User: The target is a GTP-binding protein from Lachnospiraceae: CGHDHDADEVFDSIGLEVFKRVSRAKLEEILEEMAEGSAYGGIVRAKGMLQLEDGNWVNFDLVPEQVEIRDGEAENIGKFVVIGTELEKEKIKALFTA

The starting nanobody, numbered sequentially along its chain, is: QVQLQESGGGLVQAGGSLRLSCAGSGRTISDFDMAWFRQAPGKEREFVSSIDASGDDIVYRDSVKGRFTIARDNAANAVYLQMNSLKPEDTAVYYCAAQGSGTLDTYWGQGTQVTVSS

Computed backbone of the complex, before any changes:
């Protein structure tokens, strides 16, 4: 059987809606920033779907140092979730608004 | 804090029209991006339409383009959704939402039921 250290790693998460459309270049820039450092906390995964300024929808997935963006289906709200430890939630909430 | 209250829902036959209103209180909505969402039983909440704070950037989900029109009236502190050519698949609780330009914090109304019968 396990002991307390083996049982679980405690993760936090934040899920957000994005009303505005974003450019592909801005999305790539933001995802790279989230993947490369610890400015937003100890991110272990982020994923979501967003509408781009050209009207197209994309899905994205991110783990440390690795980002993927794929064509997505229309008709969903822009939204994403970030999972990690000690998340800088106010900074994450400001993503896509600058 | 802004508080949102939807109204104008009801029962209507297919092909009919309804106009939803979303009244803001507590704060002006003039600095908020506004949106309508809907949720049918057993389904996830889905985006319907949005209008940014300036009124210049309006988005519709594809299935409602040409049938629904969003408008804002900052003097009345309200946003509206005109729904024409209604179909049974438009049946849902419709929610108004506000999101400020500097954050993704979102304020939600309590919803108004729209039921479209064939």
């Amino acid at each position: 059987c396990g002991h307390d250290h083996d049982a679980d790693e405690v993760f936090d998460s934040i899920g957000l809606e994005v009303f505005k459309r974003v450019s592909r270049a801005k999305l790539e820039e933001i995802l790279e920033e989230m993947a490369e450092g610890s400015a937003y906390g100890g991110i272990v995964r982020a994923k979501g779907m967003l509408q781009l300024e050209d009207g197209n929808w994309v899905n994205f997935d991110l783990v440390p140092e690795q980002v993927e963006i794929r064509d997505g289906e229309a008709e969903n709200i822009g939204k994403f979730v970030v999972i990690g430890t000690e998340l800088e939630k106010e900074k994450i909430k400001a993503l896509f608004t600058a | 804090q802004v508080q949102l209250q939807e109204s104008g829902g009801g029962l209507v036959q297919a092909g009919g029209s309804l106009r939803l209103s979303c009244a803001g209180s507590g704060r002006t909505i003039s600095d908020f991006d506004m949106a309508w969402f809907r949720q049918a039983p057993g389904k996830e909440r889905e985006f319907v339409s949005s209008i940014d704070a300036s009124g210049d950037d309006i988005v519709y989900r594809d299935s409602v383009k040409g049938r629904f029109t969003i408008a804002r009236d900052n003097a009345a502190n309200a946003v509206y959704l005109q729904m024409n050519s209604l179909k049974p698949e438009d049946t849902a609780v419709y929610y108004c939402a506000a999101q400020g330009s500097g954050t993704l914090d979102t304020y939600w109304g309590q919803g108004t039921q729209v039921t479209v019968s064939s």

Expert: All structures and binding effects here are computed predictions, not measurements.

User: Imagine a design that differs from this parent only by Asp33 to Gly in CDR1 and Thr106 to Ala in CDR3. Asp33 forms a salt bridge with the target's Lys20, and Thr106 rests on its Phe19. How would affinity compare?

Expert: Predicted affinity is far lower, and no reliable pose emerges. Both mutations trim away contacting side chains, so either could be responsible.

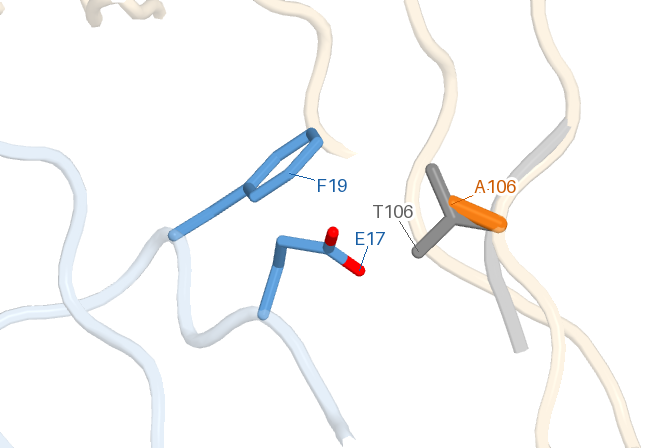
Thr106 to Ala beside Glu17 and Phe19, with the old side chain gray, the new one orange and target residues blue. In every panel, a dashed line is a polar contact in that particular model; only those that persist from model to model count as bonds in the text.

User: Will the target be bound less tightly after Asp33 to Trp alone, at that same Lys20 contact?

Expert: Yes, much less tightly in the prediction, with no dependable pose. Tryptophan offers a large surface but no negative charge, so the missing salt bridge is a likely cause.

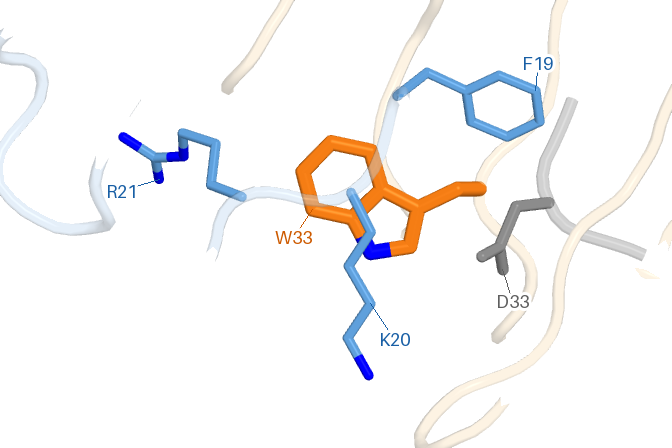
Asp33 to Trp near the target's Phe19, Lys20 and Arg21.

User: In CDR3, Gln99 lies against the target's Phe19 and hydrogen bonds to the backbone of Glu17 and Phe19, while Asp105 pairs with the target's Lys93. Should Gln99 to Leu with Asp105 to Tyr bind worse than the parent?

Expert: Yes, it is expected to bind far worse, and its placement is uncertain. Leucine's side chain cannot hydrogen bond and tyrosine cannot form the salt bridge; either loss may matter.

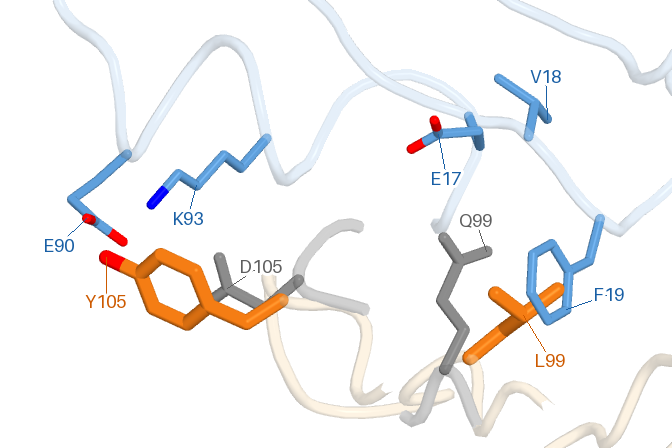
Gln99 to Leu and Asp105 to Tyr, with the target's Glu17, Phe19 and Lys93.

User: Suppose the only mutation is Thr106 to Leu, where threonine touches the target's Phe19. How would affinity compare?

Expert: Predicted affinity is far higher, and this design becomes the parent. Leu106 packs against both Phe19 and Glu17 of the target, probably because a longer nonpolar side chain covers the aromatic ring better. Elsewhere, binder Ser50 meets Phe19, Gln99 meets Val18 and Arg45's backbone bonds to Asn76, while a few contacts lapse, including binder Phe47 on Ile77.

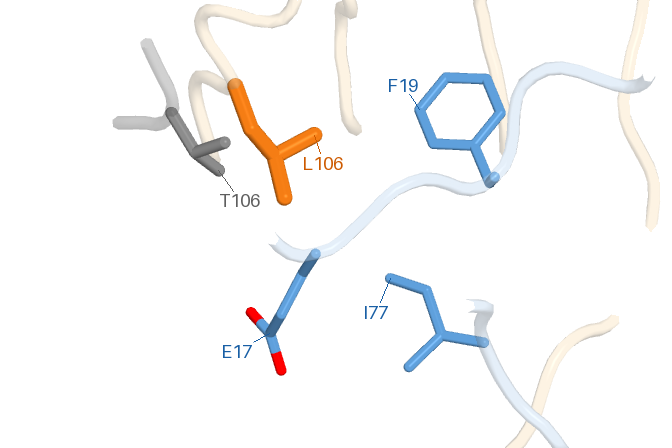
Thr106 to Leu beside the target's Glu17, Phe19 and Ile77.

User: Met34 in CDR1 grazes the target's Phe19, and Gly102 in CDR3 grazes its Lys93, Ala94 and Thr97. Will binding be less tight after Met34 to Leu with Gly102 to Arg?

Expert: Yes, it is modelled as less tight. Leu34 remains marginal and Arg102's backbone bonds to the target's Thr97, but binder Leu104 loses its backbone hydrogen bond with Lys93. Replacing the flexible glycine may shift the loop, though the mutations are not separated.

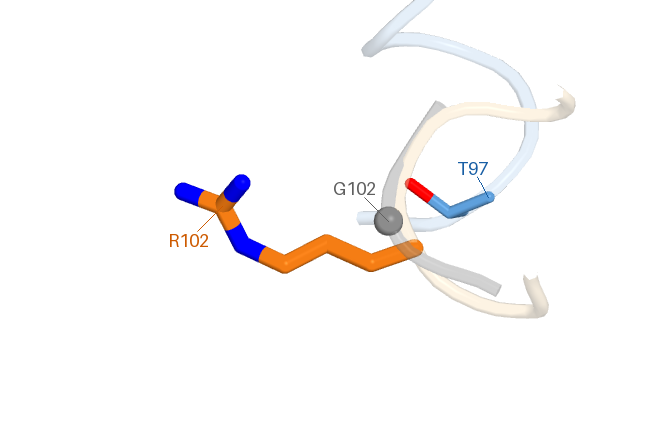
Gly102 to Arg beside the target's Thr97.

User: Gln99 now bonds to the target's backbone at Glu17, Phe19 and Lys20, and packs on Val18 and Phe19. Should Gln99 to Lys bind worse?

Expert: Yes, far worse by prediction, with no settled pose. Glutamine's amide both donates and accepts hydrogen bonds, which suits exposed backbone. Lysine only donates and brings a charge into a close-packed spot, which plausibly explains the drop.

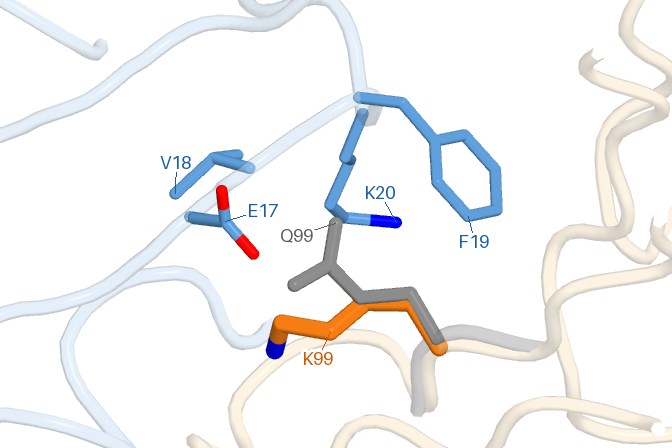
Gln99 to Lys with the target's Glu17, Val18, Phe19 and Lys20.

User: Picture Gln99 to Leu with Gly102 to Met, changing that backbone-binding glutamine and the glycine near the target's Thr97. How would affinity compare?

Expert: Computed affinity is far lower, and the complex cannot be placed reliably. Losing the amide is again a plausible cause, but Met102 may contribute.

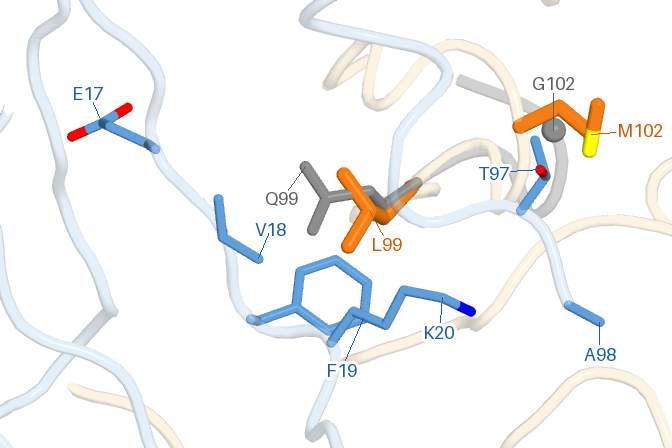
Gln99 to Leu and Gly102 to Met near the target's Glu17, Phe19, Lys20 and Thr97.

User: Asp33 pairs with the target's Lys20, and both it and Ser50 in CDR2 touch the target's Phe19. Will binding be less tight after Asp33 to Tyr with Ser50 to Met?

Expert: Yes, weaker binding is predicted. Tyr33 lies against Phe19 and Lys20, and Met50 against Phe19, but the salt bridge is gone. So are binder Val59's contact with Arg21 and Leu104's with Leu16. The new packing apparently does not repay these losses.

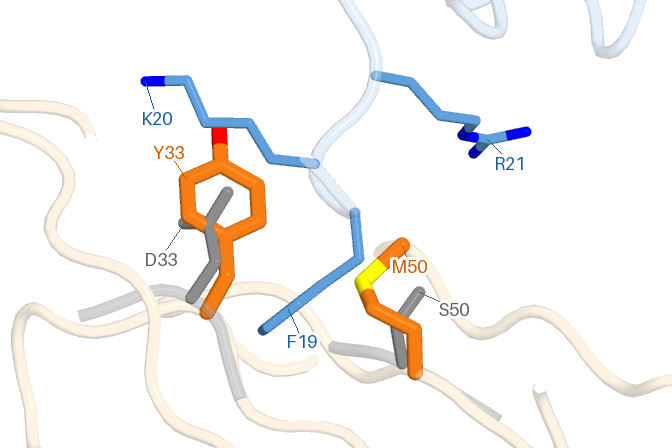
Asp33 to Tyr and Ser50 to Met beside the target's Phe19, Lys20 and Arg21.

User: In CDR3, Thr103 rests on the target's Lys93, and Leu106 on its Glu17 and Phe19. Should Thr103 to Pro with Leu106 to Ser bind worse?

Expert: Yes, it is expected to be far worse, without a credible pose. Serine gives up leucine's nonpolar surface and proline constrains the loop, so either could be the cause.

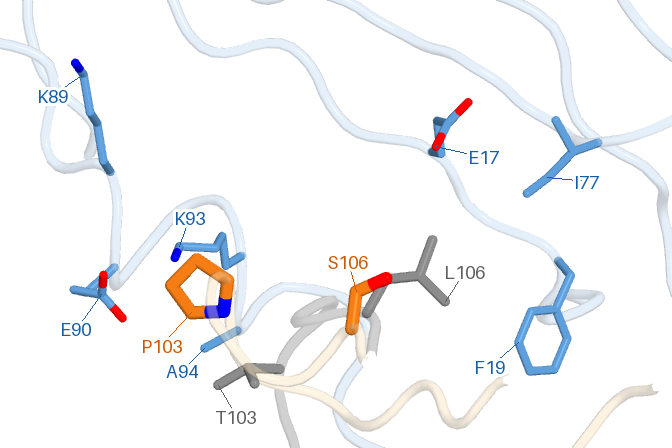
Thr103 to Pro and Leu106 to Ser, with the target's Glu17, Phe19 and Lys93.

User: Consider Asp57 to Tyr with Gln99 to Phe. Asp57 in CDR2 forms a salt bridge with the target's Arg21, and Gln99 holds the backbone around Phe19. How would affinity compare?

Expert: Predicted affinity falls sharply, and no clear binding mode appears. The rings can replace neither the charge pair nor the amide's bonds, but this design does not show what Asp57 is worth alone.

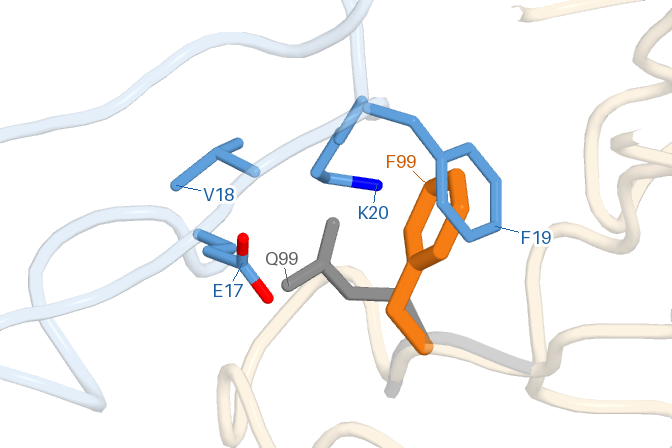
Gln99 to Phe near the target's Glu17, Val18, Phe19 and Lys20.

User: Will the target be bound less tightly after Asp33 to Leu, where aspartate meets the target's Phe19 and Lys20?

Expert: Yes, far less tightly in the model, which finds no trustworthy pose. Leucine resembles aspartate in shape but is uncharged, which points to the pairing with Lys20 as this position's main contribution.

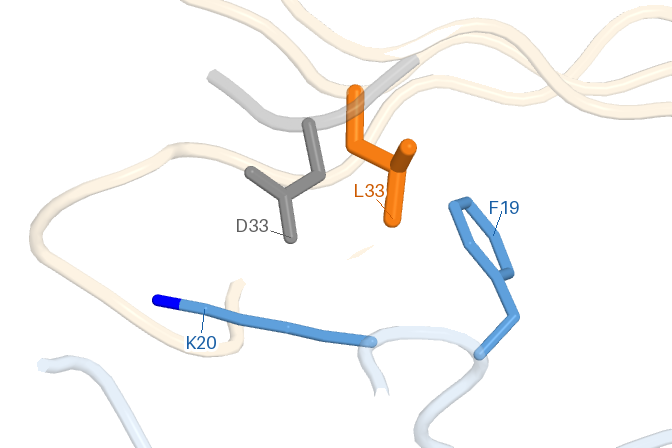
Asp33 to Leu beside the target's Phe19 and Lys20.

User: Gly100 in CDR3 has no lasting target contact, while Leu106 covers the target's Glu17 and Phe19. Should Gly100 to Asp with Leu106 to Val bind worse?

Expert: Yes, much worse binding is predicted, and the pose is unresolved. Valine has less reach than leucine, and aspartate might disturb a loop shape that needs glycine; the effects cannot be told apart.

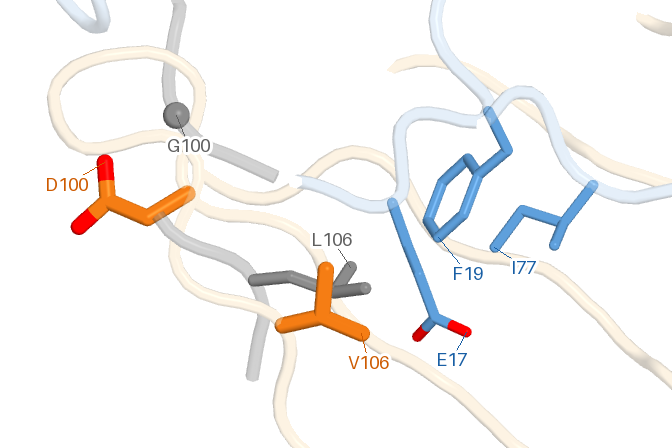
Leu106 to Val and Gly100 to Asp, with the target's Glu17, Phe19 and Ile77.

User: Imagine changing only Thr103 to Trp, where threonine leans on the target's Lys93. How would affinity compare?

Expert: Computed affinity is far lower. Trp103 does reach the target's Val18, Val22, Leu50, Phe80, Phe96 and Thr97, and bonds to Phe96's backbone. However, binder Leu104 loses Val18 and its backbone bond with Lys93, and binder Ser50 leaves Phe19. The ring seems to win its contacts by displacing existing ones.

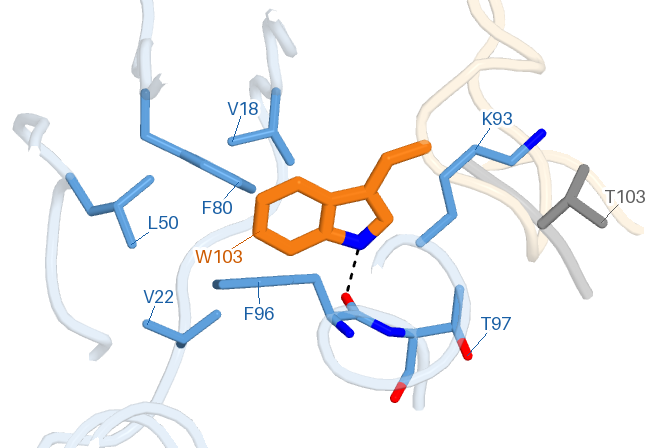
Thr103 to Trp among the target's Val18, Val22, Leu50, Phe80 and Phe96.

User: Leu104 in CDR3 sits against the target's Leu16, Val18, Phe80 and Phe96, and shares a backbone hydrogen bond with Lys93. Will binding be less tight after Leu104 to Ile?

Expert: No, it is predicted to be tighter, making this the parent. Ile104 gives up Phe80 but keeps the rest and adds packing on the target's Lys20, Lys93 and Thr97. Binder Gly102's backbone bonds to Thr97, and Asp105 packs on Lys93, though near the like-charged Glu90. Branching closer to the backbone may seat the loop better in this hydrophobic patch.

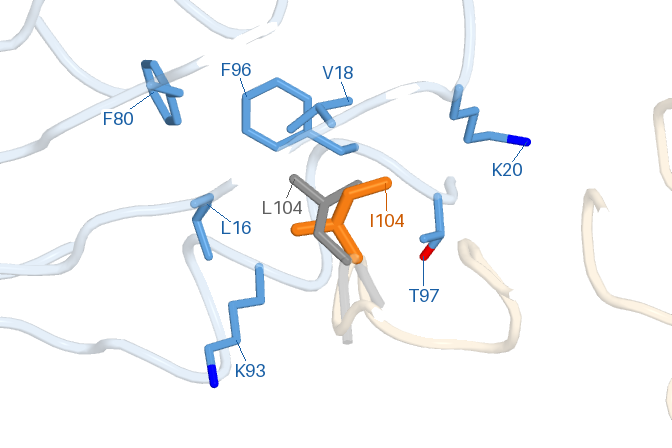
Leu104 to Ile among the target's Leu16, Val18, Lys93 and Phe96.

User: Asp52 in CDR2 has no stable target contact, and Thr103 now only brushes the target's Glu90, Lys93, Ala94 and Thr97. Should Asp52 to Asn with Thr103 to Asn bind worse?

Expert: No, it is expected to bind better and becomes the parent. Asn103 packs on the target's Lys93 and bonds to Thr97 through its backbone, while Ile104 loses touch with Thr97. A compact polar residue may suit this helix surface. Asn52 still makes no steady contact, but removing its charge could also matter.

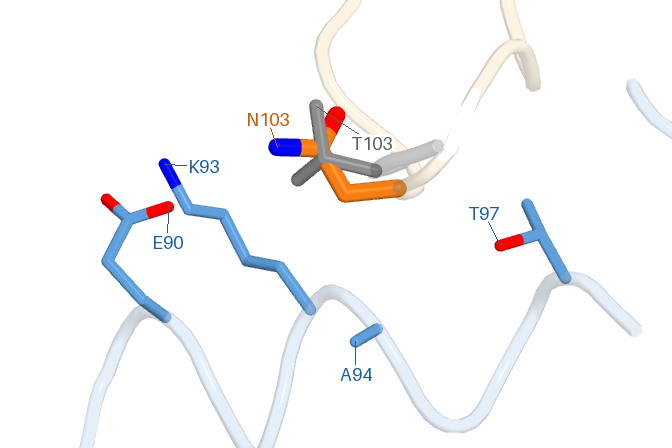
Thr103 to Asn beside the target's Glu90, Lys93, Ala94 and Thr97.

User: Take Gly102 to Tyr alone, where glycine's backbone bonds to the target's Thr97. How would affinity compare?

Expert: Predicted affinity is lower. Tyr102 loses that bond and only skims the target's Ala94 and Thr97, while binder Ile104 slips off Val18 and Lys20. As with arginine here, a large side chain seems to unsettle position 104.

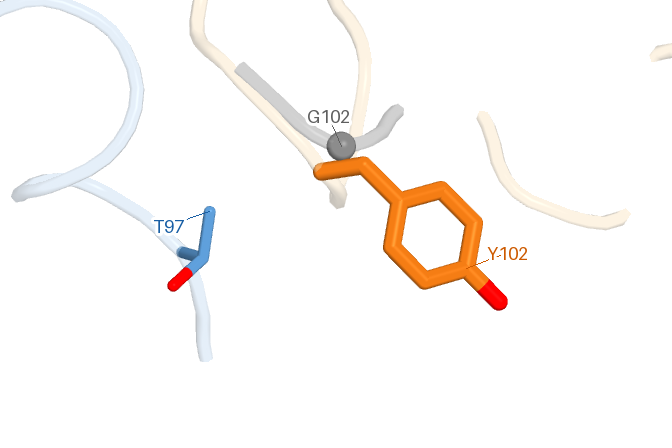
Gly102 to Tyr beside the target's Thr97.

User: Will the target be bound less tightly after Leu106 to His, at the contact with its Glu17 and Phe19?

Expert: Yes, far less tightly by prediction, with no convincing pose. A flat, polar ring is probably a poor substitute for leucine's nonpolar fit against Phe19.

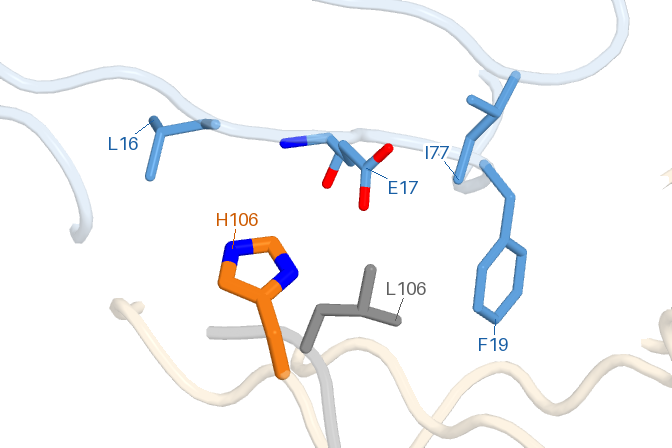
Leu106 to His near the target's Leu16, Glu17, Phe19 and Ile77.

User: Asp105 packs and forms a salt bridge with the target's Lys93, but lies near its Glu90. Should Asp105 to Pro bind worse?

Expert: Yes, it is modelled as far worse, with no firm placement. Any relief from repulsion is probably outweighed by losing the salt bridge or by proline constraining the backbone beside Ile104.

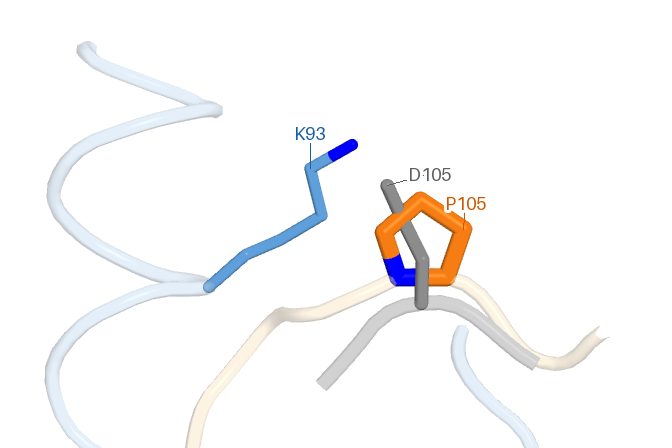
Asp105 to Pro beside the target's Lys93.

User: Which design is best overall, and what does this target want?

Expert: The best carries Asp52 to Asn, Thr103 to Asn, Leu104 to Ile and Thr106 to Leu. It has a confidently modelled interface and far higher predicted affinity than the start.

Its sequence is: QVQLQESGGGLVQAGGSLRLSCAGSGRTISDFDMAWFRQAPGKEREFVSSINASGDDIVYRDSVKGRFTIARDNAANAVYLQMNSLKPEDTAVYYCAAQGSGNIDLYWGQGTQVTVSS

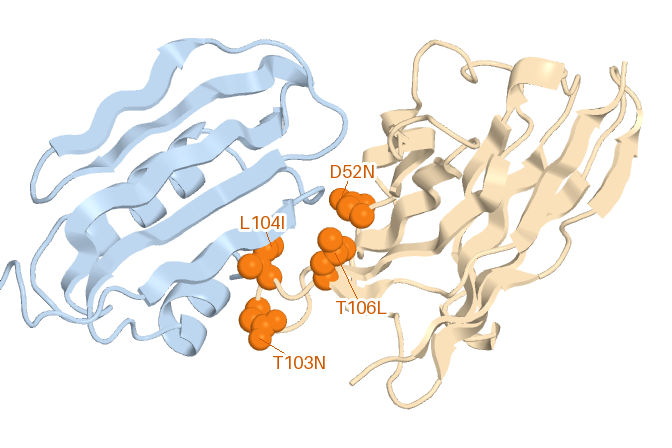
The final complex, with the target pale blue, the binder pale orange and side chains that differ from the start as orange spheres.

The predictions favor surrounding the target's Phe19, with leucine at binder position 106 alongside Ala35, Phe37 and Ser50, and an amide at 99 to bond with the neighboring target backbone. They favor isoleucine at 104 against the target's Leu16, Val18 and Phe96, with its backbone bond to Lys93 intact. Glycine at 102 and asparagine at 103 suit the surface near Thr97, although Asn103 appears only together with Asn52.

They also favor keeping binder Asp33 and Asp105 opposite the target's Lys20 and Lys93, and, with less direct support, Asp57 opposite Arg21. They disfavor removing those charges, replacing Gln99, putting a small or polar residue at 106, and adding bulk at 102 or 103, even when that bulk makes new contacts.